# Reshaping a nanobody against Immunity protein 35

The nanobody covers a patch of Immunity protein 35, from Kordia, made up of a strand, a short helix and nearby loops. The patch mixes aromatic and aliphatic side chains with charged residues and exposed backbone.

Target sequence: MLTDKEMLEIAKKYLKKMEEEKAQELGQETFNELMIHKTVEKPLGNVYYFCIKLFYETLDHKYRINATPFLVEKERRRVLHFGTHYDSDQQYEDYKNGDYVTSLHSFWYLDEDRYSHK

Starting nanobody: EVQLVESGGGLVQPGGSLRLSCAASGVTSSINGMGWFRQAPGKGREFVATHTRSNYDERTNYADSVKGRFTISRDNAGNSVYLQMNSLRAEDTAVYYCLFVDLDGSRGGRFLDYWGQGTQVTVSS

Modelled complex:
């Protein structure tokens, strides 16, 4: 089982992955630095909430993004990134109960740098 | 629902001081940001100072134009934020708005913004 420190390190790597993907999408060298601003401990692992660091520091609307939280599981080196369609706490419960519908990009596997639906 | 009440504005001479207060009611999350923005006539609303808190830390930040003159703080017992404004200048004249942002994010990661109605600060000889 992963420790809180190990899960946090995975979460930070996922933030860097997202920064890189967003920069590429926008055709830029870099994107705004992301940071974790909330962590919720759950039976399956930790759920991380994030934002642009400059939004956290200034609350200026120009740095605001629609960022859904993601789960790092205790038993796997992967991220499940929740969708935008409904409440993230309910999405966690649906996942825990085997009722969550995933997409091709729902899971990110750290060691392979690979997205998957399962 | 969060409601905000600002107070403490007024007329002051250059070099003077004012203390703004903003009381938030209906707050349900301890992970939030509060701050002050200001709007001078004919200008857009601009960042002045913020205080944010999360699982990881508490931070303050200031616009360059007010660093060293303004200090943001919160009370320990409630959800009030204060702005101590010293060495006031004519260019500080504006309506000052309190902002509260619920950083809980549980509703699909969306932050909820609440604004006060503003308090006028006038710095004039």
């Amino acid at each position: 089982m992963l420790t809180d420190k190990e899960m946090l390190e995975i979460a930070k790597k996922y933030l860097k992955k997202m920064e890189e993907e967003k920069a590429q999408e926008l055709g830029q060298e870099t994107f705004n630095e992301l940071m974790i601003h909330k962590t919720v401990e759950k039976p399956l692992g930790n759920v991380y909430y994030f934002c642009i660091k400059l939004f956290y520091e200034t609350l200026d609307h120009k740095y605001r993004i629609n960022a859904t939280p993601f789960l790092v599981e205790k038993e796997r080196r992967r991220v499940l990134h929740f969708g935008t369609h409904y409440d993230s706490d309910q999405q966690y419960e649906d996942y825990k109960n085997g009722d969550y519908v995933t997409s091709l990009h729902s899971f990110w596997y750290l060691d392979e740098d690979r997205y998957s639906h399962k | 629902e969060v409601q905000l009440v600002e107070s403490g504005g007024g007329l002051v001479q250059p070099g003077g001081s004012l203390r703004l207060s903003c009381a938030a009611s209906g707050v349900t999350s301890s992970i939030n940001g509060m701050g002050w923005f200001r709007q001078a006539p004919g200008k857009g609303r601009e960042f002045v100072a913020t205080h944010t808190r999360s699982n990881y830390d508490e931070r303050t930040n200031y616009a360059d134009s007010v660093k060293g003159r303004f200090t943001i703080s919160r009370d320990n017992a409630g959800n009030s934020v204060y702005l101590q404004m010293n060495s006031l200048r004519a260019e500080d004249t504006a309506v000052y708005y309190c902002l509260f942002v619920d950083l809980d994010g549980s509703r699909g990661g969306r932050f909820l913004d609440y604004w006060g109605q503003g308090t006028q600060v006038t710095v004039s000889s």

Numbering runs sequentially along each chain, with no antibody scheme. Structures and outcomes alike are computed: a model's rating of the predicted interface settles each comparison, and nothing is assayed. Every design builds on the best design so far and is compared with it. Mutations are always in the nanobody.

## CDR2 and CDR3 across the strand and helix

Ser54Tyr, in CDR2, is predicted to be tolerated, with no gain, so serine stays. The serine lies against the target's His37 and Tyr56 and hydrogen-bonds to the latter. Tyrosine keeps a hydroxyl on a much larger frame, but the model cannot place this design reliably, so its contacts are unknown.

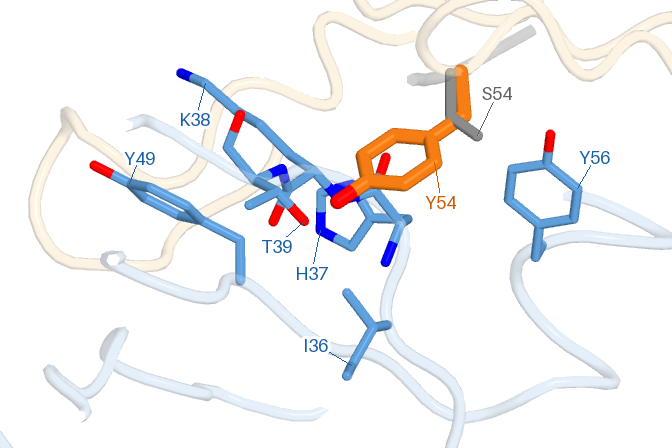
Ser54Tyr laid onto the earlier pose near the target's His37 and Tyr56, with the old side chain gray, the new one orange and target residues blue. Dashes in these pictures mark polar contacts in a single prediction; some don't hold up in repeat predictions, and the text doesn't count them.

Leu103Trp, in CDR3, is predicted to bind more weakly and is dropped. Leucine rests on the target's Tyr56 while its backbone hydrogen-bonds to the target's His37. No dependable pose emerges for tryptophan, but its bulk may crowd a site that leucine already fits.

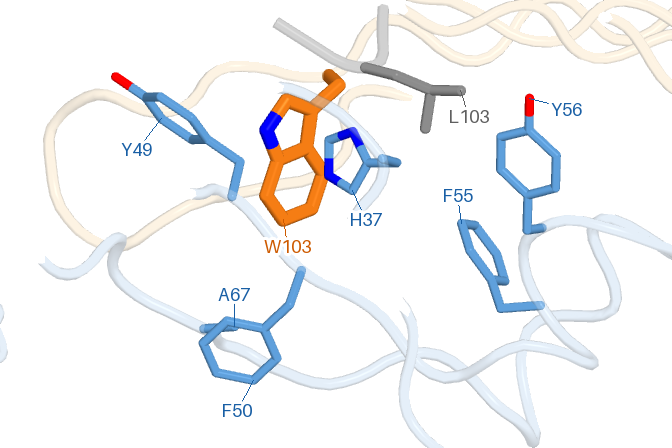
Leu103Trp beside the target's His37, Phe55 and Tyr56.

Gly33Met/Gly105Asn, spanning CDR1 and CDR3, is inferior by the score and is set aside. Gly33 only grazes the target's Leu59, as Gly105 does the target's Tyr49. Replacing glycine takes up space and restricts the backbone, but with an uncertain pose and simultaneous mutations, neither site can be blamed.

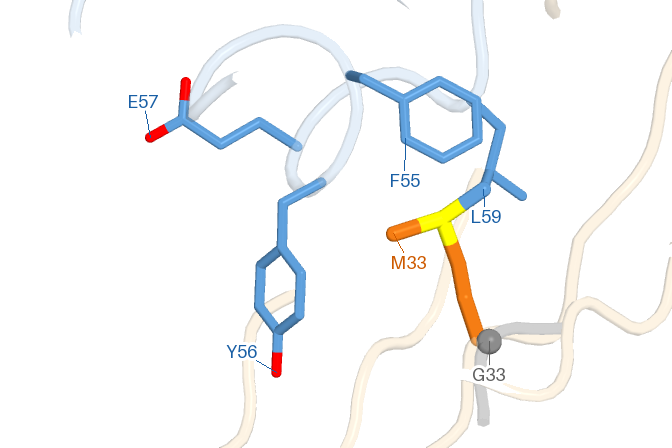
Gly33Met near the target's Tyr56 and Leu59.

Phe111Ile, in CDR3, leaves predicted binding about the same and is not kept. The phenylalanine ring nestles against the target's His37, Cys51 and Phe55, and its backbone hydrogen-bonds to the target's Arg64. Isoleucine's placement is unresolved, though the result suggests that a nonaromatic hydrophobic side chain can serve here.

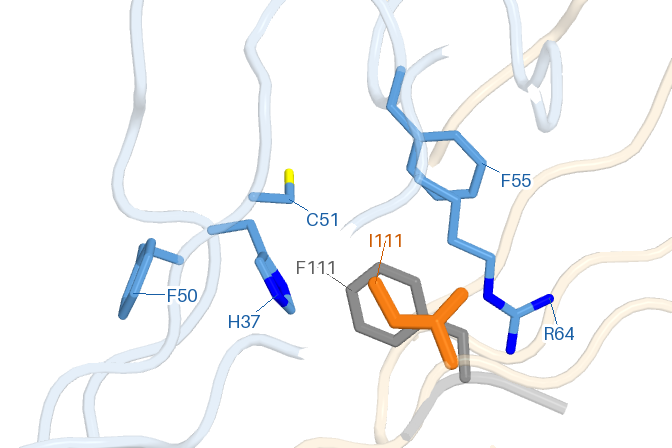
Phe111Ile among the target's His37, Cys51 and Phe55.

Arg59Leu/Leu99Gln is less likely to bind, by the model, and is discarded. Arg59, in CDR2, forms a salt bridge with the target's Glu57 and leans on its Tyr56, though it also lies near the like charge of its Lys53. Leu99, in CDR3, meets the target's Leu59. Losing the charge pair or making that oily contact polar could each hurt; the design has no reliable pose and does not separate them.

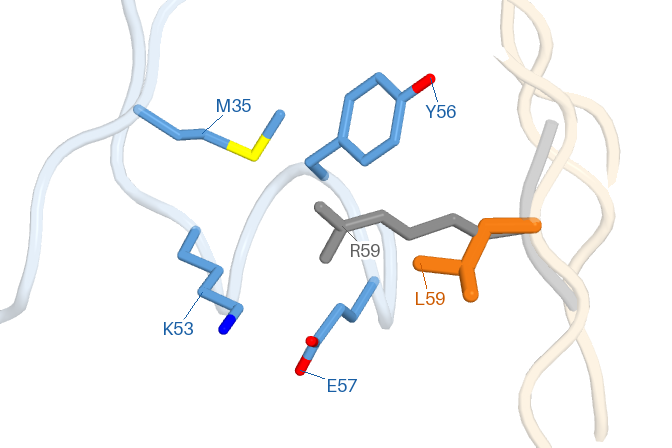
Arg59Leu near the target's Lys53, Tyr56 and Glu57.

## The glycines of CDR3

Gly108Pro scores level with the best design so far and is not adopted. Glycine skims the target's Ala67, Thr68, Pro69 and Ser88. Proline instead settles against the target's Asp87, while the nanobody's Asp104 loses its backbone hydrogen bond to the target's Lys38. The gain and loss may offset each other.

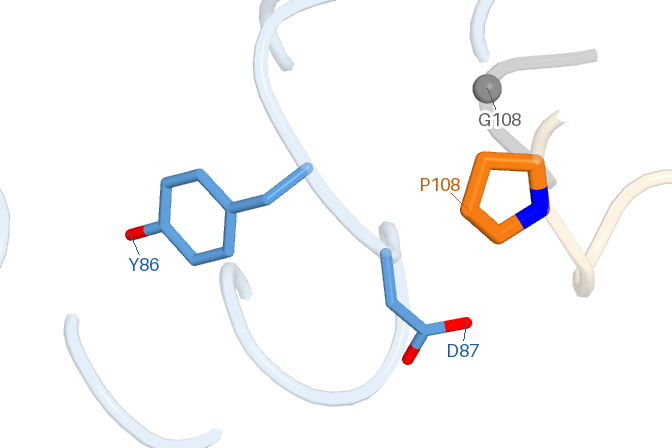
Gly108Pro by the target's Tyr86 and Asp87, with the old binder laid onto the new pose.

Gly108Leu is predicted to be neutral, so glycine remains. Leucine only brushes the target's Thr68, Thr84 and Tyr86, although the nanobody's Val101 gains contact with the target's Phe55. Position 108 seems to be an edge site with little for a hydrophobic side chain to bury itself against.

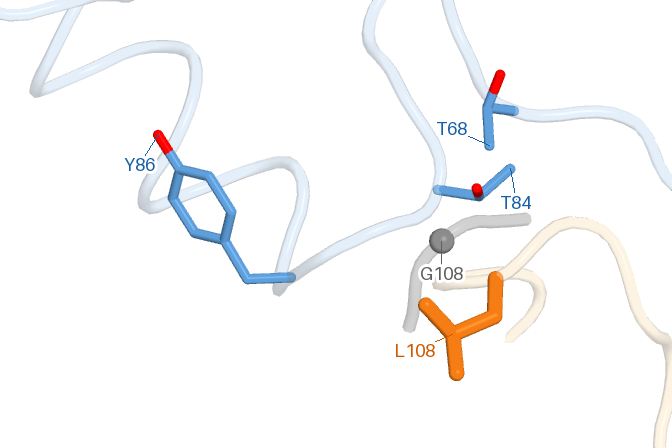
Gly108Leu near the target's Thr68, Thr84 and Tyr86.

For Gly105Ser the model sees little difference, and it is not carried forward. Glycine's slight contact with the target's Tyr49 gives way to an uncertain pose. A small side chain is apparently acceptable at this position.

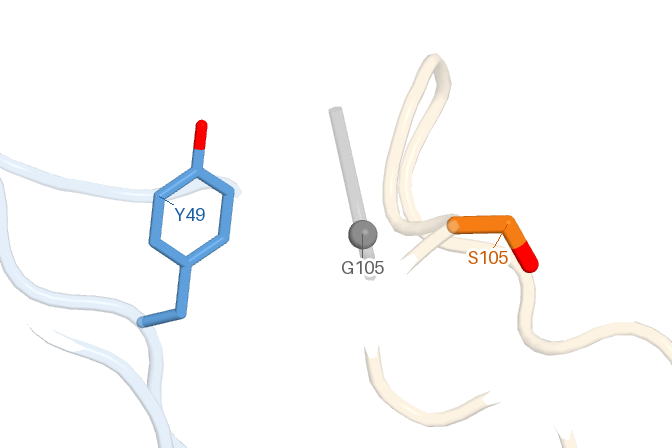
Gly105Ser next to the target's Tyr49.

## Around the target's Phe55 and Tyr56

Thr52Ser, in CDR2, is predicted to bind more tightly and becomes the best design so far. Like threonine, serine lies against the target's Tyr56 and hydrogen-bonds to its backbone, but it no longer reaches the target's Leu59. Elsewhere, the nanobody's Ser106 gains a hydrogen bond to the target's Lys38. Shedding a methyl group may let the loops settle better, though the local contacts do not explain the gain.

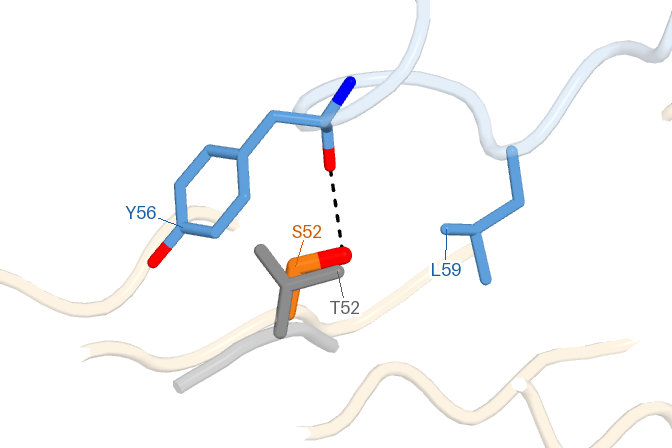
Thr52Ser beside the target's Tyr56 and Leu59.

Asp57Ala, also in CDR2, is predicted to be severely damaging and is rejected. Aspartate hydrogen-bonds to the target's Tyr56 through both side chain and backbone. Alanine has no carboxylate to accept a hydrogen bond, and the model finds no convincing pose. The aspartate probably anchors this loop.

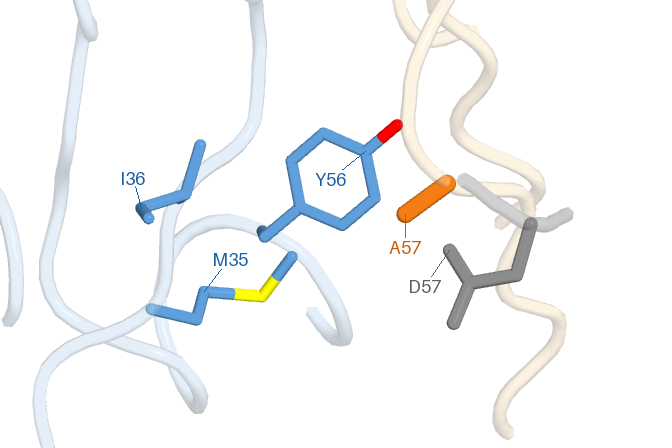
Asp57Ala near the target's Met35, Ile36 and Tyr56.

Phe111Tyr is predicted to be tolerated without benefit, so phenylalanine stays. Tyrosine preserves the ring's contacts with the target's His37, Cys51 and Phe55 and adds a hydrogen bond to the backbone of the target's Phe50. That bond may only repay the cost of pulling a hydroxyl out of water.

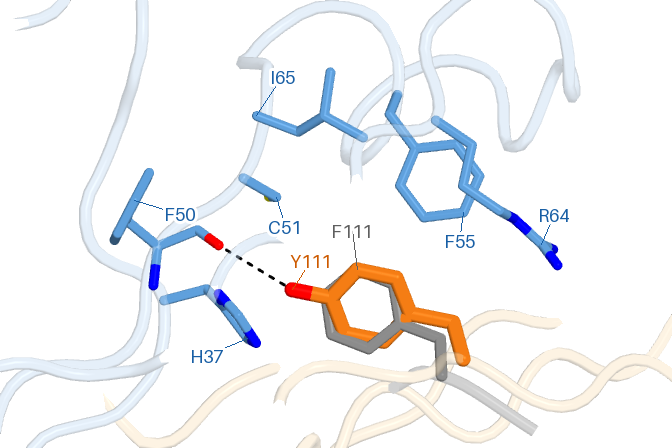
Tyrosine from Phe111Tyr among the target's His37, Phe50, Cys51 and Phe55.

Asp57Phe/Gly108Ser is far inferior by the score and is dropped. It removes the carboxylate that bonds to the target's Tyr56 and replaces a glycine barely in reach of the target's Thr68 and Ser88. The new pose is unreliable. Earlier designs at both sites point toward losing Asp57 as the cause, although Gly108Ser is not tested alone.

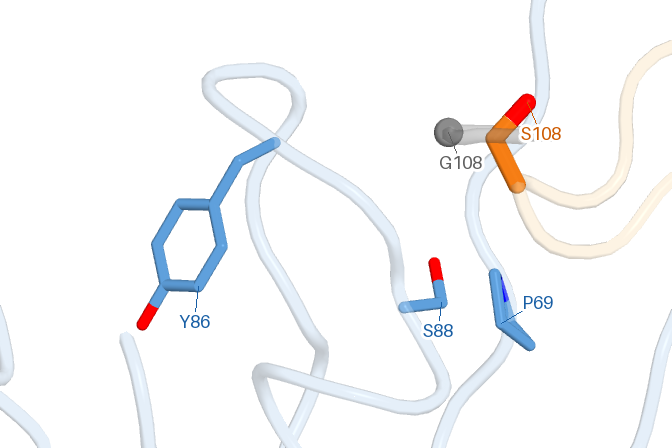
Gly108Ser near the target's Pro69, Tyr86 and Ser88.

Arg53Lys, in CDR2, is about as likely to bind, by the model, and arginine is retained. Arginine hydrogen-bonds to the target's Tyr56 through its backbone, whereas lysine makes only glancing contact. The positive charge is conserved, and the choice of side chain seems to matter little.

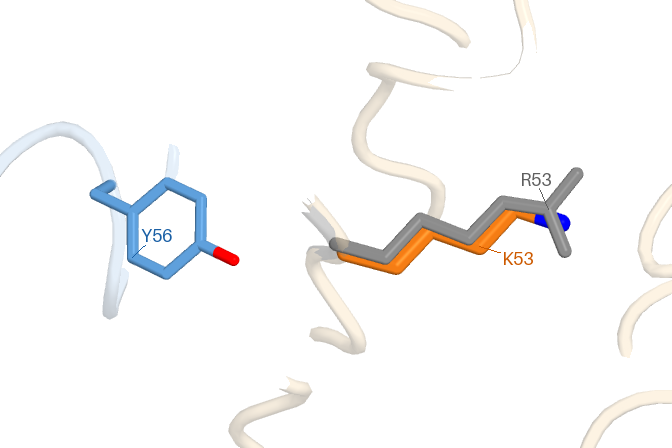
Arg53Lys beside the target's Tyr56.

## The base of CDR3 and the tip of CDR2

Asp113Glu, in CDR3, is superior by the score and is carried forward. Glutamate keeps aspartate's salt bridge with the target's Arg64 and adds a hydrogen bond to the target's His61, plausibly through its longer reach. The nanobody's Phe37 and Arg59 gain contact with the target's Asp60 and Met35, respectively, and its Gly109 pairs backbones with the target's Ala67. In exchange, the nanobody's Ser106 and Phe111 lose their hydrogen bonds to the target's Lys38 and Arg64.

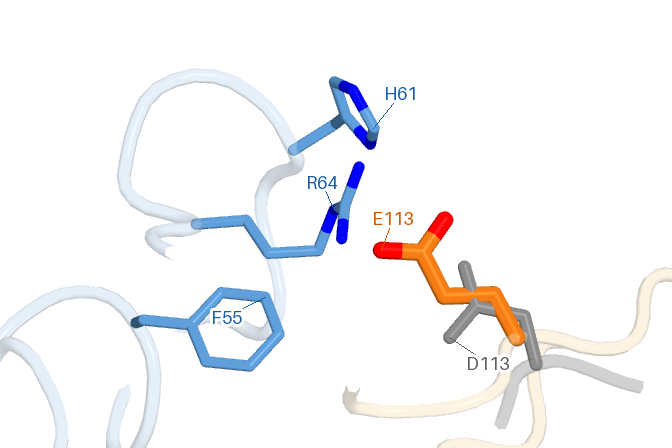
Asp113Glu with the target's His61 and Arg64.

Asn55Ser, in CDR2, is predicted to be advantageous and is kept. Serine preserves asparagine's hydrogen bond to the backbone of the target's Thr39, while also pairing backbones with the target's His37 and touching its Lys38. The shorter side chain may let the loop approach the strand more closely. The nanobody's Ser52 and Phe111 gain backbone hydrogen bonds to the target's Tyr56 and Arg64, though its own Phe37 and Tyr56 lose some packing.

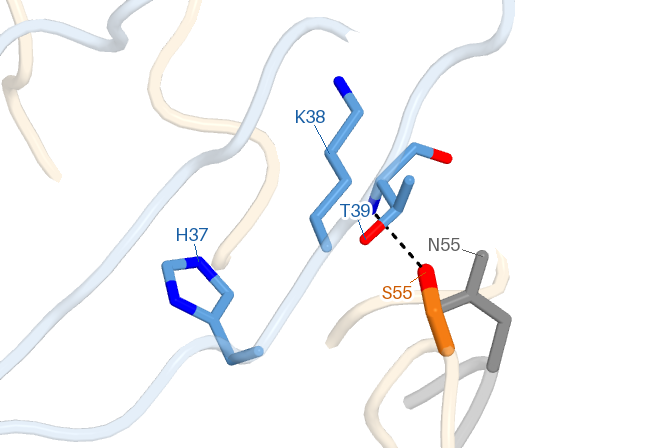
Asn55Ser along the target's His37, Lys38 and Thr39.

Ser54Gly/Leu112Tyr is predicted to bind more tightly and becomes the best design so far. Glycine gives up serine's packing against the target's His37 and Tyr56 but keeps the backbone hydrogen bond to the latter. Position 112, in CDR3, has no persistent target contact before or after. The nanobody's Phe111 gains contact with the target's Arg64 and Ala67, and its Asn61 bonds to the backbone of the target's Glu57, while its Ser52 and Tyr56 each give up an interaction. An indirect effect on loop shape is plausible, but neither mutation can be credited alone.

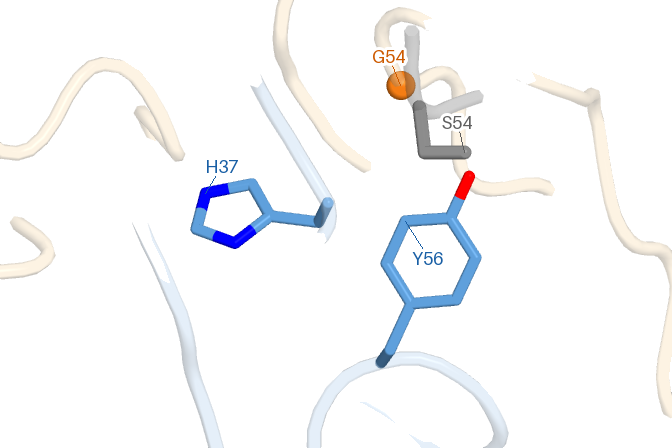
Ser54Gly near the target's His37 and Tyr56.

## The interface as a whole

The best design overall carries Thr52Ser/Ser54Gly/Asn55Ser/Leu112Tyr/Asp113Glu. It is far superior to the starting nanobody by the score, and its predicted interface is confident.

Final nanobody: EVQLVESGGGLVQPGGSLRLSCAASGVTSSINGMGWFRQAPGKGREFVATHSRGSYDERTNYADSVKGRFTISRDNAGNSVYLQMNSLRAEDTAVYYCLFVDLDGSRGGRFYEYWGQGTQVTVSS

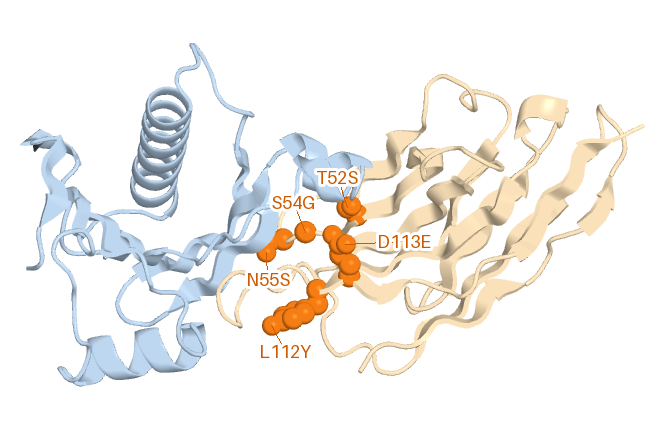
The final complex, with the target pale blue, the nanobody pale orange and side chains that differ from the start as orange spheres.

The predictions favor a CDR2 that meets the target's Tyr56 and neighboring strand with short polar side chains: aspartate at 57 above all, and serine at 52 and 55. In CDR3, they favor leucine over tryptophan at 103, accept any of the hydrophobic residues tried at 111, and prefer glutamate at 113, within reach of the target's His61 and Arg64. The nanobody's Arg59 and Asp104 also supply modelled salt bridges to the target's Glu57 and Lys38, and its Leu99 and Val101 cover the target's Leu59.

The model argues most strongly against removing the carboxylate at 57, and also against the paired replacements at 59 and 99 or at 33 and 105. Added bulk at 54 or 108 brings no predicted benefit. On this surface, the predictions favor fine adjustments of side-chain length that preserve existing hydrogen bonds.